User: The target is an imm11 family protein from Ruegeria, possibly just one domain of it, and the binder is a 94-residue minibinder.
Target sequence: MTHKKVWESLLLYSTRNMQPIGVHLDAPRPEGYVAFQDRYEDAQEIAPSEYPDYVFFQYYDLPKKKKESLPDIFTGELALIFVSEAMHDLLTQFNLGKTRFQEVDLREYDQETPYPGKRWFFMHVLEDRKTLIPELSTGLRPVGTSGEAWRMYSEGPNKLAVDPTAANDLDFWMDRSIRSRVFFSGRLKIAIKEFGLNARWLGFRPCKVVV
Starting binder sequence: DRDEERDEAIAEARIYVRTYLRQDRELRDFFVRRYLGDDAENSPNFDDDLDREIDRLLRDFADRFRIDVEDLVDNVHDFADDFLRELRDEMDRA
How does the starting design sit on the target?

Expert: Keep in mind that the structures and outcomes here are all computed, not measured, so whether any design really binds is unknown. In the model, three binder helices do most of the work. On helix 1, I15 rests on the target's L62, Y16 and Y20 lie against T15, T19 and Y20 touch M18, R22 lies along E77, and Q23 hydrogen-bonds to T75. On helix 2, R25 forms a salt bridge with D38, and E26 forms salt bridges with R151 and R179. On helix 5, H77 and D81 reach T15, D78 pairs with R16, R88 lies against Y13, and D92 pairs with R151. This design is the first baseline.

User: Start with E41Y, in a loop of the binder. Is it predicted to strengthen how the binder grips the target?

Expert: No, the model expects a far weaker grip, so the baseline stays. E41 has no steady target contact to begin with, and the model can't place Y41 reliably. The contacts therefore don't explain the size of the drop.

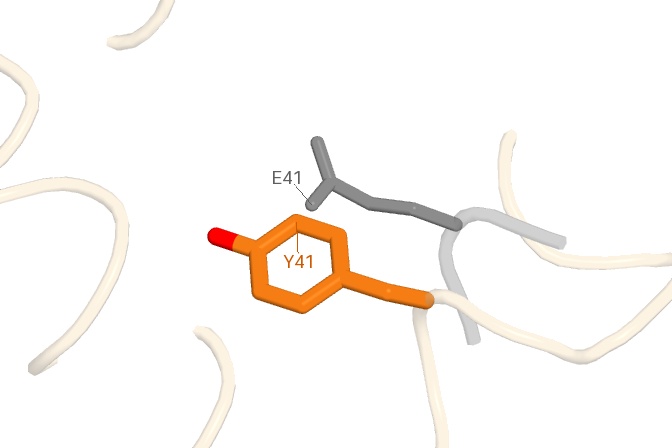
Close-up of E41Y, with the old side chain in gray, the new one in orange and target residues in blue, though none is close enough to be drawn here. Each close-up shows one of several predicted models, with close polar atoms joined by dashes; the text counts only contacts that most of the models share.

User: Next, E70R+R88F, on helices 4 and 5. Does the pair strengthen or weaken the predicted complex?

Expert: It strengthens it, by prediction, and both swaps carry forward into the baseline. R88 lies against the target's Y13 and hydrogen-bonds to it, but its positive charge also sits close to R151. F88 gives up Y13 and rests on R151 instead. Removing that like-charge clash may help. Residue 70 touches nothing on the target before or after, and the two swaps aren't tested apart, so the credit stays shared.

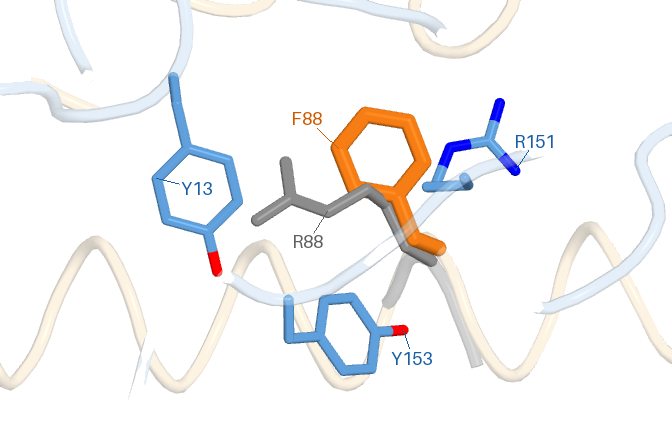
Close-up of R88F with the target's Y13, R151 and Y153.

User: Now R28D+N42W, one on helix 2 and one in the loop after it. Is this a gain-of-affinity variant in the model?

Expert: No, predicted affinity falls a long way, and the baseline is kept. R28 hydrogen-bonds to the target's Q37, and D28 has no steady contact. W42 does settle on P30, which N42 only grazes. R22 also loses its salt bridge with E77. The lost polar contacts may outweigh the added tryptophan surface, but the variant doesn't separate its two swaps.

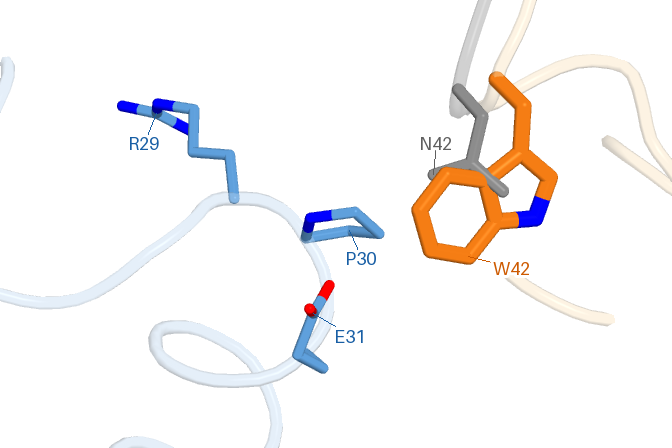
Close-up of N42W with the target's R29, P30 and E31.

User: Claim: the Y20P+R25A+F88A variant and the baseline are predicted to bind about equally. True or false?

Expert: False; the variant is predicted to bind far worse, and it is dropped. In the baseline, Y20 covers M18, R25 forms a salt bridge with D38, and F88 lies on R151. The model places none of the three replacements with confidence. Proline tends to disrupt a helix, and alanine is too small to replace either arginine or phenylalanine, so each swap could plausibly hurt. Their shares can't be told apart.

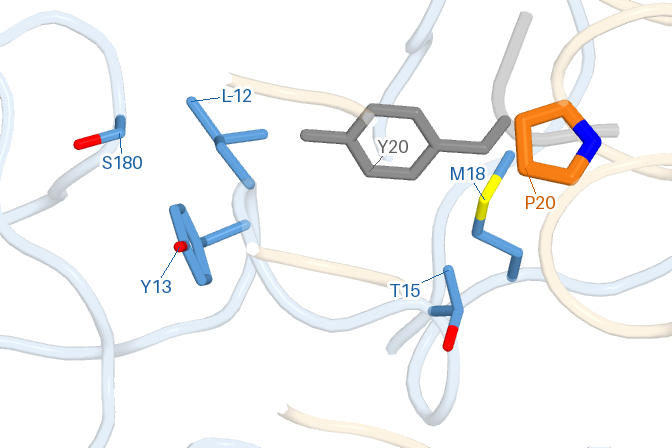
Close-up of Y20P with the target's L12, Y13, T15, M18 and S180.

User: Try E26D on helix 2, which keeps the charge but shortens the side chain. Would it strengthen the predicted grip?

Expert: Yes, the model predicts stronger binding, and D26 joins the baseline. E26 forms salt bridges with both R151 and R179, while D26 keeps only the one with R179. Elsewhere, I15 now touches P20 and R85 rests on E155. The shorter acid may simply fit better here, though the loss of a salt bridge means the contacts alone don't make the case.

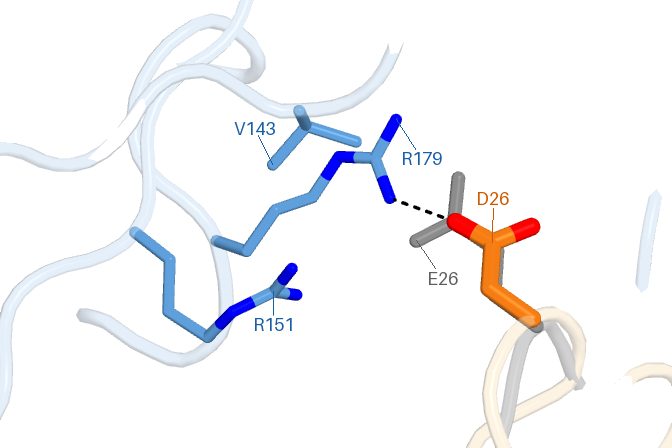
Close-up of E26D with the target's V143, R151 and R179.

User: What about I15E+E41Y, on helix 1 and in the loop? Does it strengthen or weaken the predicted complex?

Expert: It weakens it, so the baseline stands. I15 sits against the target's P20, Y59 and L62, and E15 keeps only Y59. Y41 holds on to P30, which E41 already touches, and adds V34. The likely problem is a charged side chain where a greasy one had been, but this variant alone can't pin the loss on residue 15.

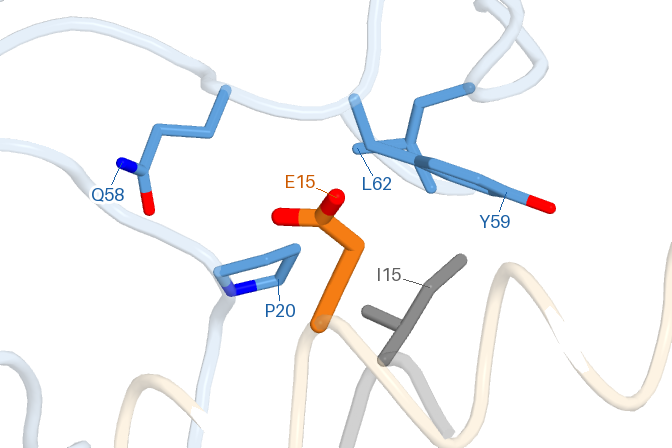
Close-up of I15E with the target's P20, Q58, Y59 and L62.

User: Then I15V+F88Y, a gentler pair on helices 1 and 5. Is it a gain of affinity in the model?

Expert: No, predicted affinity is about unchanged, and the baseline stays as it is. V15 still rests on P20 and L62 but loses Y59. Y88 covers R151 and Y153, just as F88 does. Both swaps preserve the character of the side chain, greasy at 15 and aromatic at 88, which probably explains the small effect.

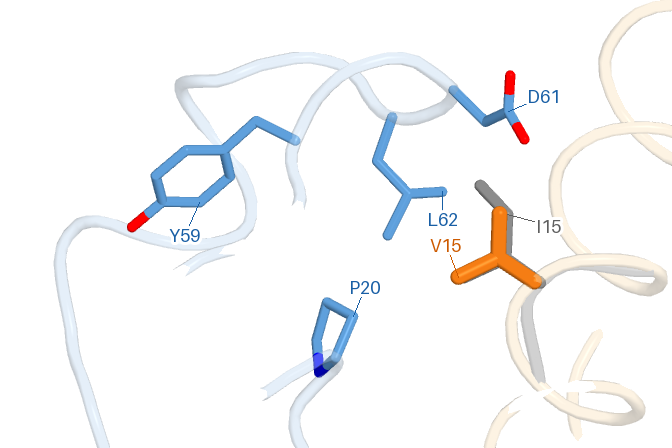
Close-up of I15V with the target's P20, Y59, D61 and L62.

User: Claim: I15D+D78H+F88V, with one swap on helix 1 and two on helix 5, is predicted to bind about as well as the baseline. True or false?

Expert: False; it is predicted to bind far worse, and the baseline holds. The model has no reliable position for any of the three new side chains. At stake are I15's contacts with P20, Y59 and L62, D78's salt bridge with R16, and F88's cover over R151 and Y153. Replacing acidic D78 with histidine probably costs the pairing with R16, but the blame can't be divided among the three.

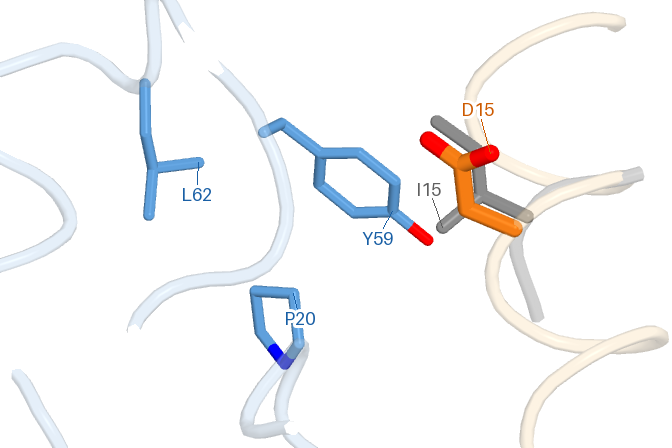
Close-up of I15D with the target's P20, Y59 and L62.

User: Take I15E by itself, then. Is it predicted to strengthen the grip?

Expert: No, the grip is predicted to be far weaker, and I15 stays. This variant isolates the swap: E15 keeps Y59 but loses P20 and L62, and R85 also comes away from E155. A carboxylate is a poor partner for proline and leucine, which is the likely reason. Oddly, adding E41Y to the same swap gave a milder predicted loss, and the contacts don't clearly say why.

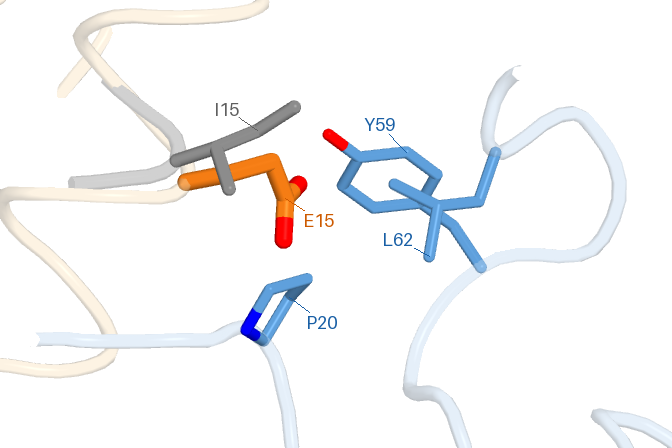
Close-up of I15E alone with the target's P20, Y59 and L62.

User: And I15E+T19V+E41Y, which adds a second helix 1 swap? Does it strengthen or weaken the predicted complex?

Expert: It weakens it greatly, in the model's view, and the baseline is kept. E15 again keeps only Y59. V19 stays on M18 and picks up G76, while Y41 rests on P30 as E41 does. The extra contact at 19 doesn't rescue the variant, which fits the idea that acid at 15 is costly.

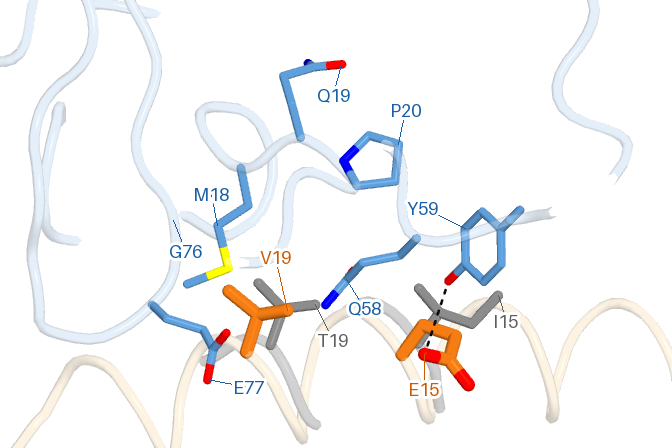
Close-up of T19V and I15E with the target's M18, Q19, P20, Q58, Y59, G76 and E77.

User: Consider E12Q+D78E+F88E, which changes one residue on helix 1 and two on helix 5. Is this a predicted gain of affinity?

Expert: No, the model predicts a large loss, so nothing carries forward. Q12 gives up E12's salt bridge with K65. E78 keeps the pairing with R16. E88 forms a salt bridge with R151 and still touches Y153, yet the variant does badly. Losing the aromatic ring at 88 may matter more than gaining that charge pair, but with three swaps together this is only a possibility.

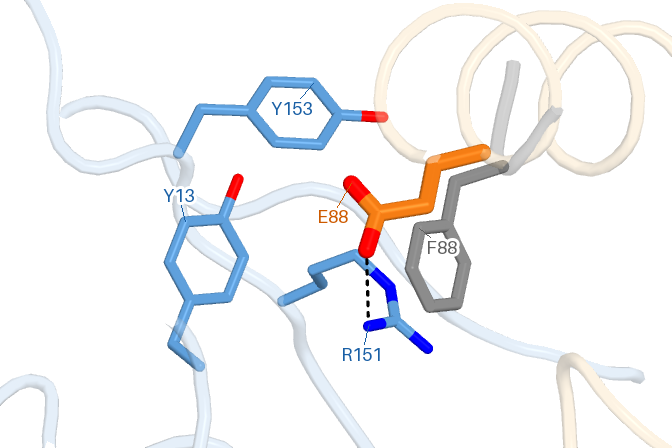
Close-up of F88E with the target's Y13, R151 and Y153.

User: Claim: the N42R variant, with its swap in the loop after helix 2, and the baseline are predicted to bind about equally. True or false?

Expert: True, about equally, so the baseline keeps N42. N42 only grazes P30 and E31, whereas R42 rests on P30 and forms a salt bridge with E31. On paper that looks like an improvement, but the prediction hardly moves. Perhaps a salt bridge at this spot is worth little.

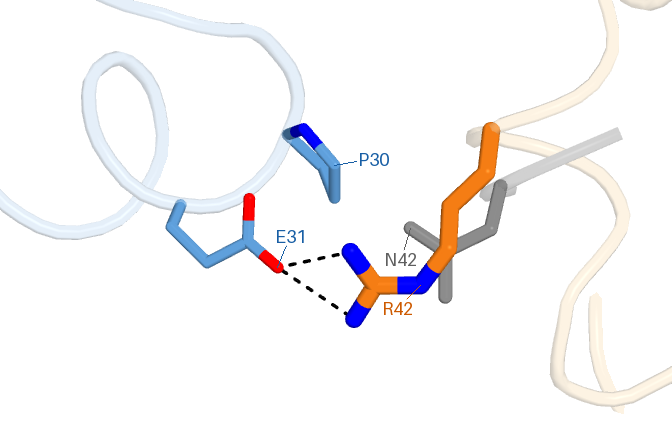
Close-up of N42R with the target's P30 and E31.

User: Now N42R+F61Y+D92F, in the loop, on helix 3 and on helix 5. Would it strengthen the predicted grip?

Expert: Yes, stronger binding is predicted, and all three swaps enter the baseline. R42 makes the same contacts as before, and residue 61 touches nothing on the target either way. D92 has salt bridges with R141 and R151; F92 trades them for broad packing on R141, V143, R151 and Y153. Since N42R alone changes little, the gain probably needs F61Y, D92F or both. F92's wide contact makes it the more visible candidate, not a proven one.

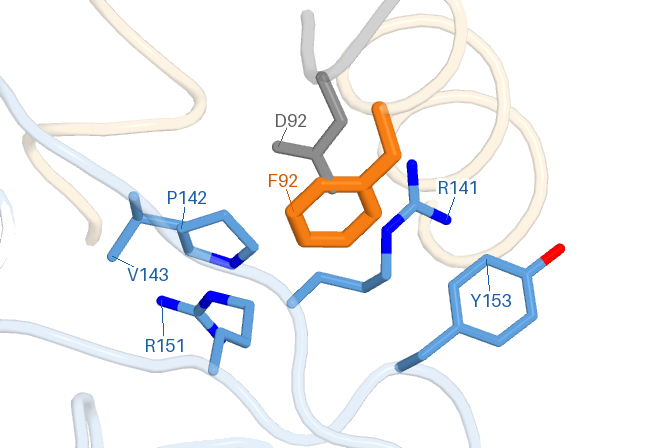
Close-up of D92F with the target's R141, P142, V143, R151 and Y153.

User: From there, R42Y puts an aromatic in that loop. Does it strengthen or weaken the predicted complex?

Expert: Neither, by prediction; the baseline keeps R42. Y42 rests on P30 and E31 but can't form R42's salt bridge with E31. Packing may make up for the lost charge pair.

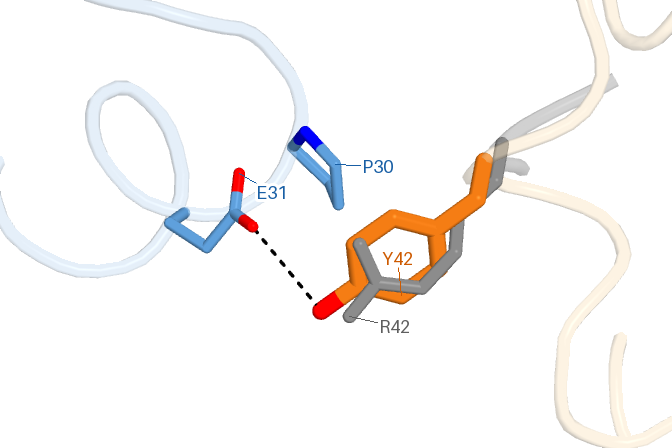
Close-up of R42Y with the target's P30 and E31.

User: Back on helix 1, is I15L a gain-of-affinity swap in the model?

Expert: No, predicted affinity is about the same, and I15 remains. L15 keeps Y59 while P20 and L62 drop out of its contacts. Nearby, T19 gains G76 and R25 gains Q37. Leucine is as greasy as isoleucine and similar in size, which probably keeps the change small.

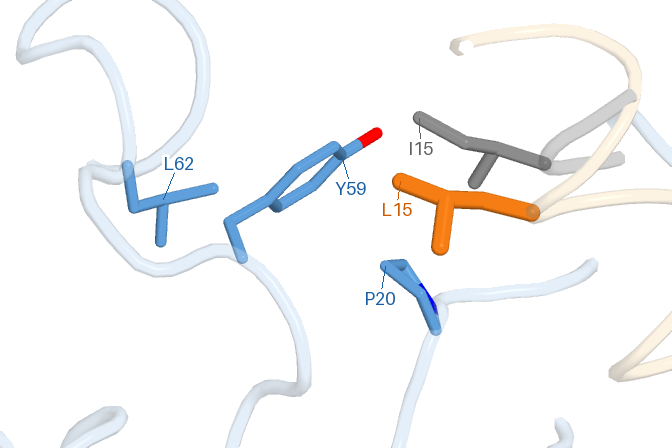
Close-up of I15L with the target's P20, Y59 and L62.

User: Claim: R22E+D24L, at the end of helix 1 and just beyond it, is predicted to bind about as well as the baseline. True or false?

Expert: False; it is predicted to bind far worse, and the baseline stays. R22 forms a salt bridge with E77, and D24 forms one with R151. The model places neither replacement reliably. E22 would put a negative charge where R22 meets E77, and L24 has no charge to offer R151, so both swaps probably hurt, in unknown proportion.

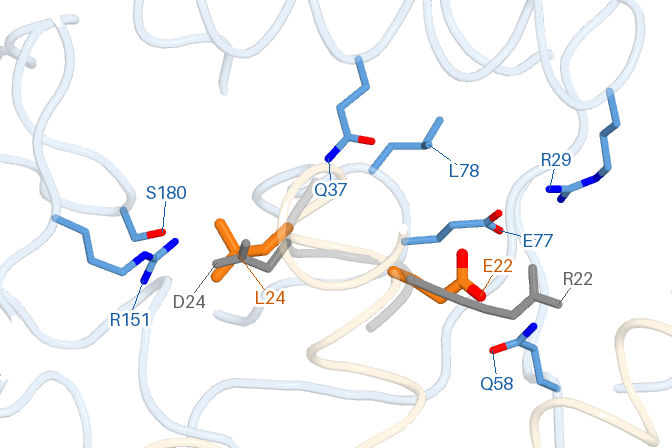
Close-up of R22E and D24L, with the variant laid onto the earlier design's pose, and the target's R29, Q37, Q58, E77, L78, R151 and S180.

User: And E8D, early on helix 1? Would it strengthen the predicted grip?

Expert: No, binding is predicted to stay roughly where it was, and E8 is kept. Neither E8 nor D8 has a steady target contact, and the charge is the same, so a small effect is unsurprising.

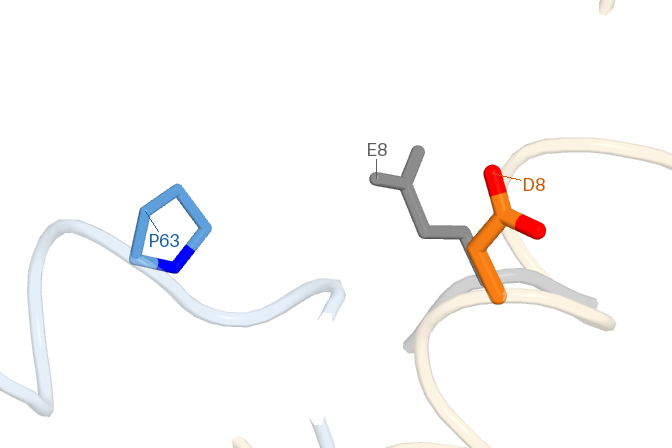
Close-up of E8D with the target's P63.

User: Which design is the overall best, then?

Expert: The baseline that emerged from N42R+F61Y+D92F. It carries E26D, N42R, F61Y, E70R, R88F and D92F, and is predicted to bind far better than the starting design.
Final binder sequence: DRDEERDEAIAEARIYVRTYLRQDRDLRDFFVRRYLGDDAERSPNFDDDLDREIDRLLRDYADRFRIDVRDLVDNVHDFADDFLRELFDEMFRA

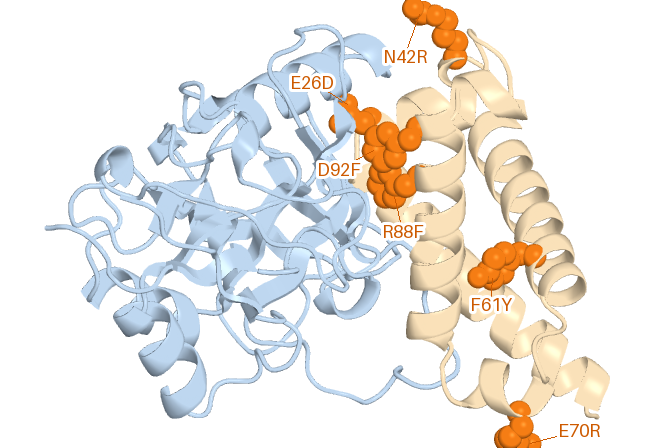
The whole final complex, with the target in pale blue, the binder in pale orange and the side chains that differ from the start as orange spheres.

User: What does this target want from a binder?

Expert: The predictions favor a greasy side chain at 15, facing P20, Y59 and L62. Isoleucine and leucine score alike, valine holds up alongside F88Y, and glutamate alone is costly. At the R151 and Y153 patch, they favor an aromatic at 88: phenylalanine or tyrosine. Alanine, valine and glutamate there appear only in much weaker variants, always with other swaps. Phenylalanine at 92 is promising on the same patch, though never tested alone.

Charge matters around that patch too. An acid at 26 suits R179, with aspartate predicted better than glutamate. Keeping R22 opposite E77, D24 opposite R151, R25 opposite D38 and D78 opposite R16 looks sensible, though the evidence comes from combined swaps. Y20 on M18 also looks worth keeping, and proline there is a risk.

Position 42 is forgiving: asparagine, arginine and tyrosine come out about equal. Tyrosine at 41 is best avoided, since alone it was predicted to do much worse in the starting design, for reasons the contacts don't show. Above all, avoid burying an acid at 15, and don't count on a new salt bridge to raise predicted affinity by itself.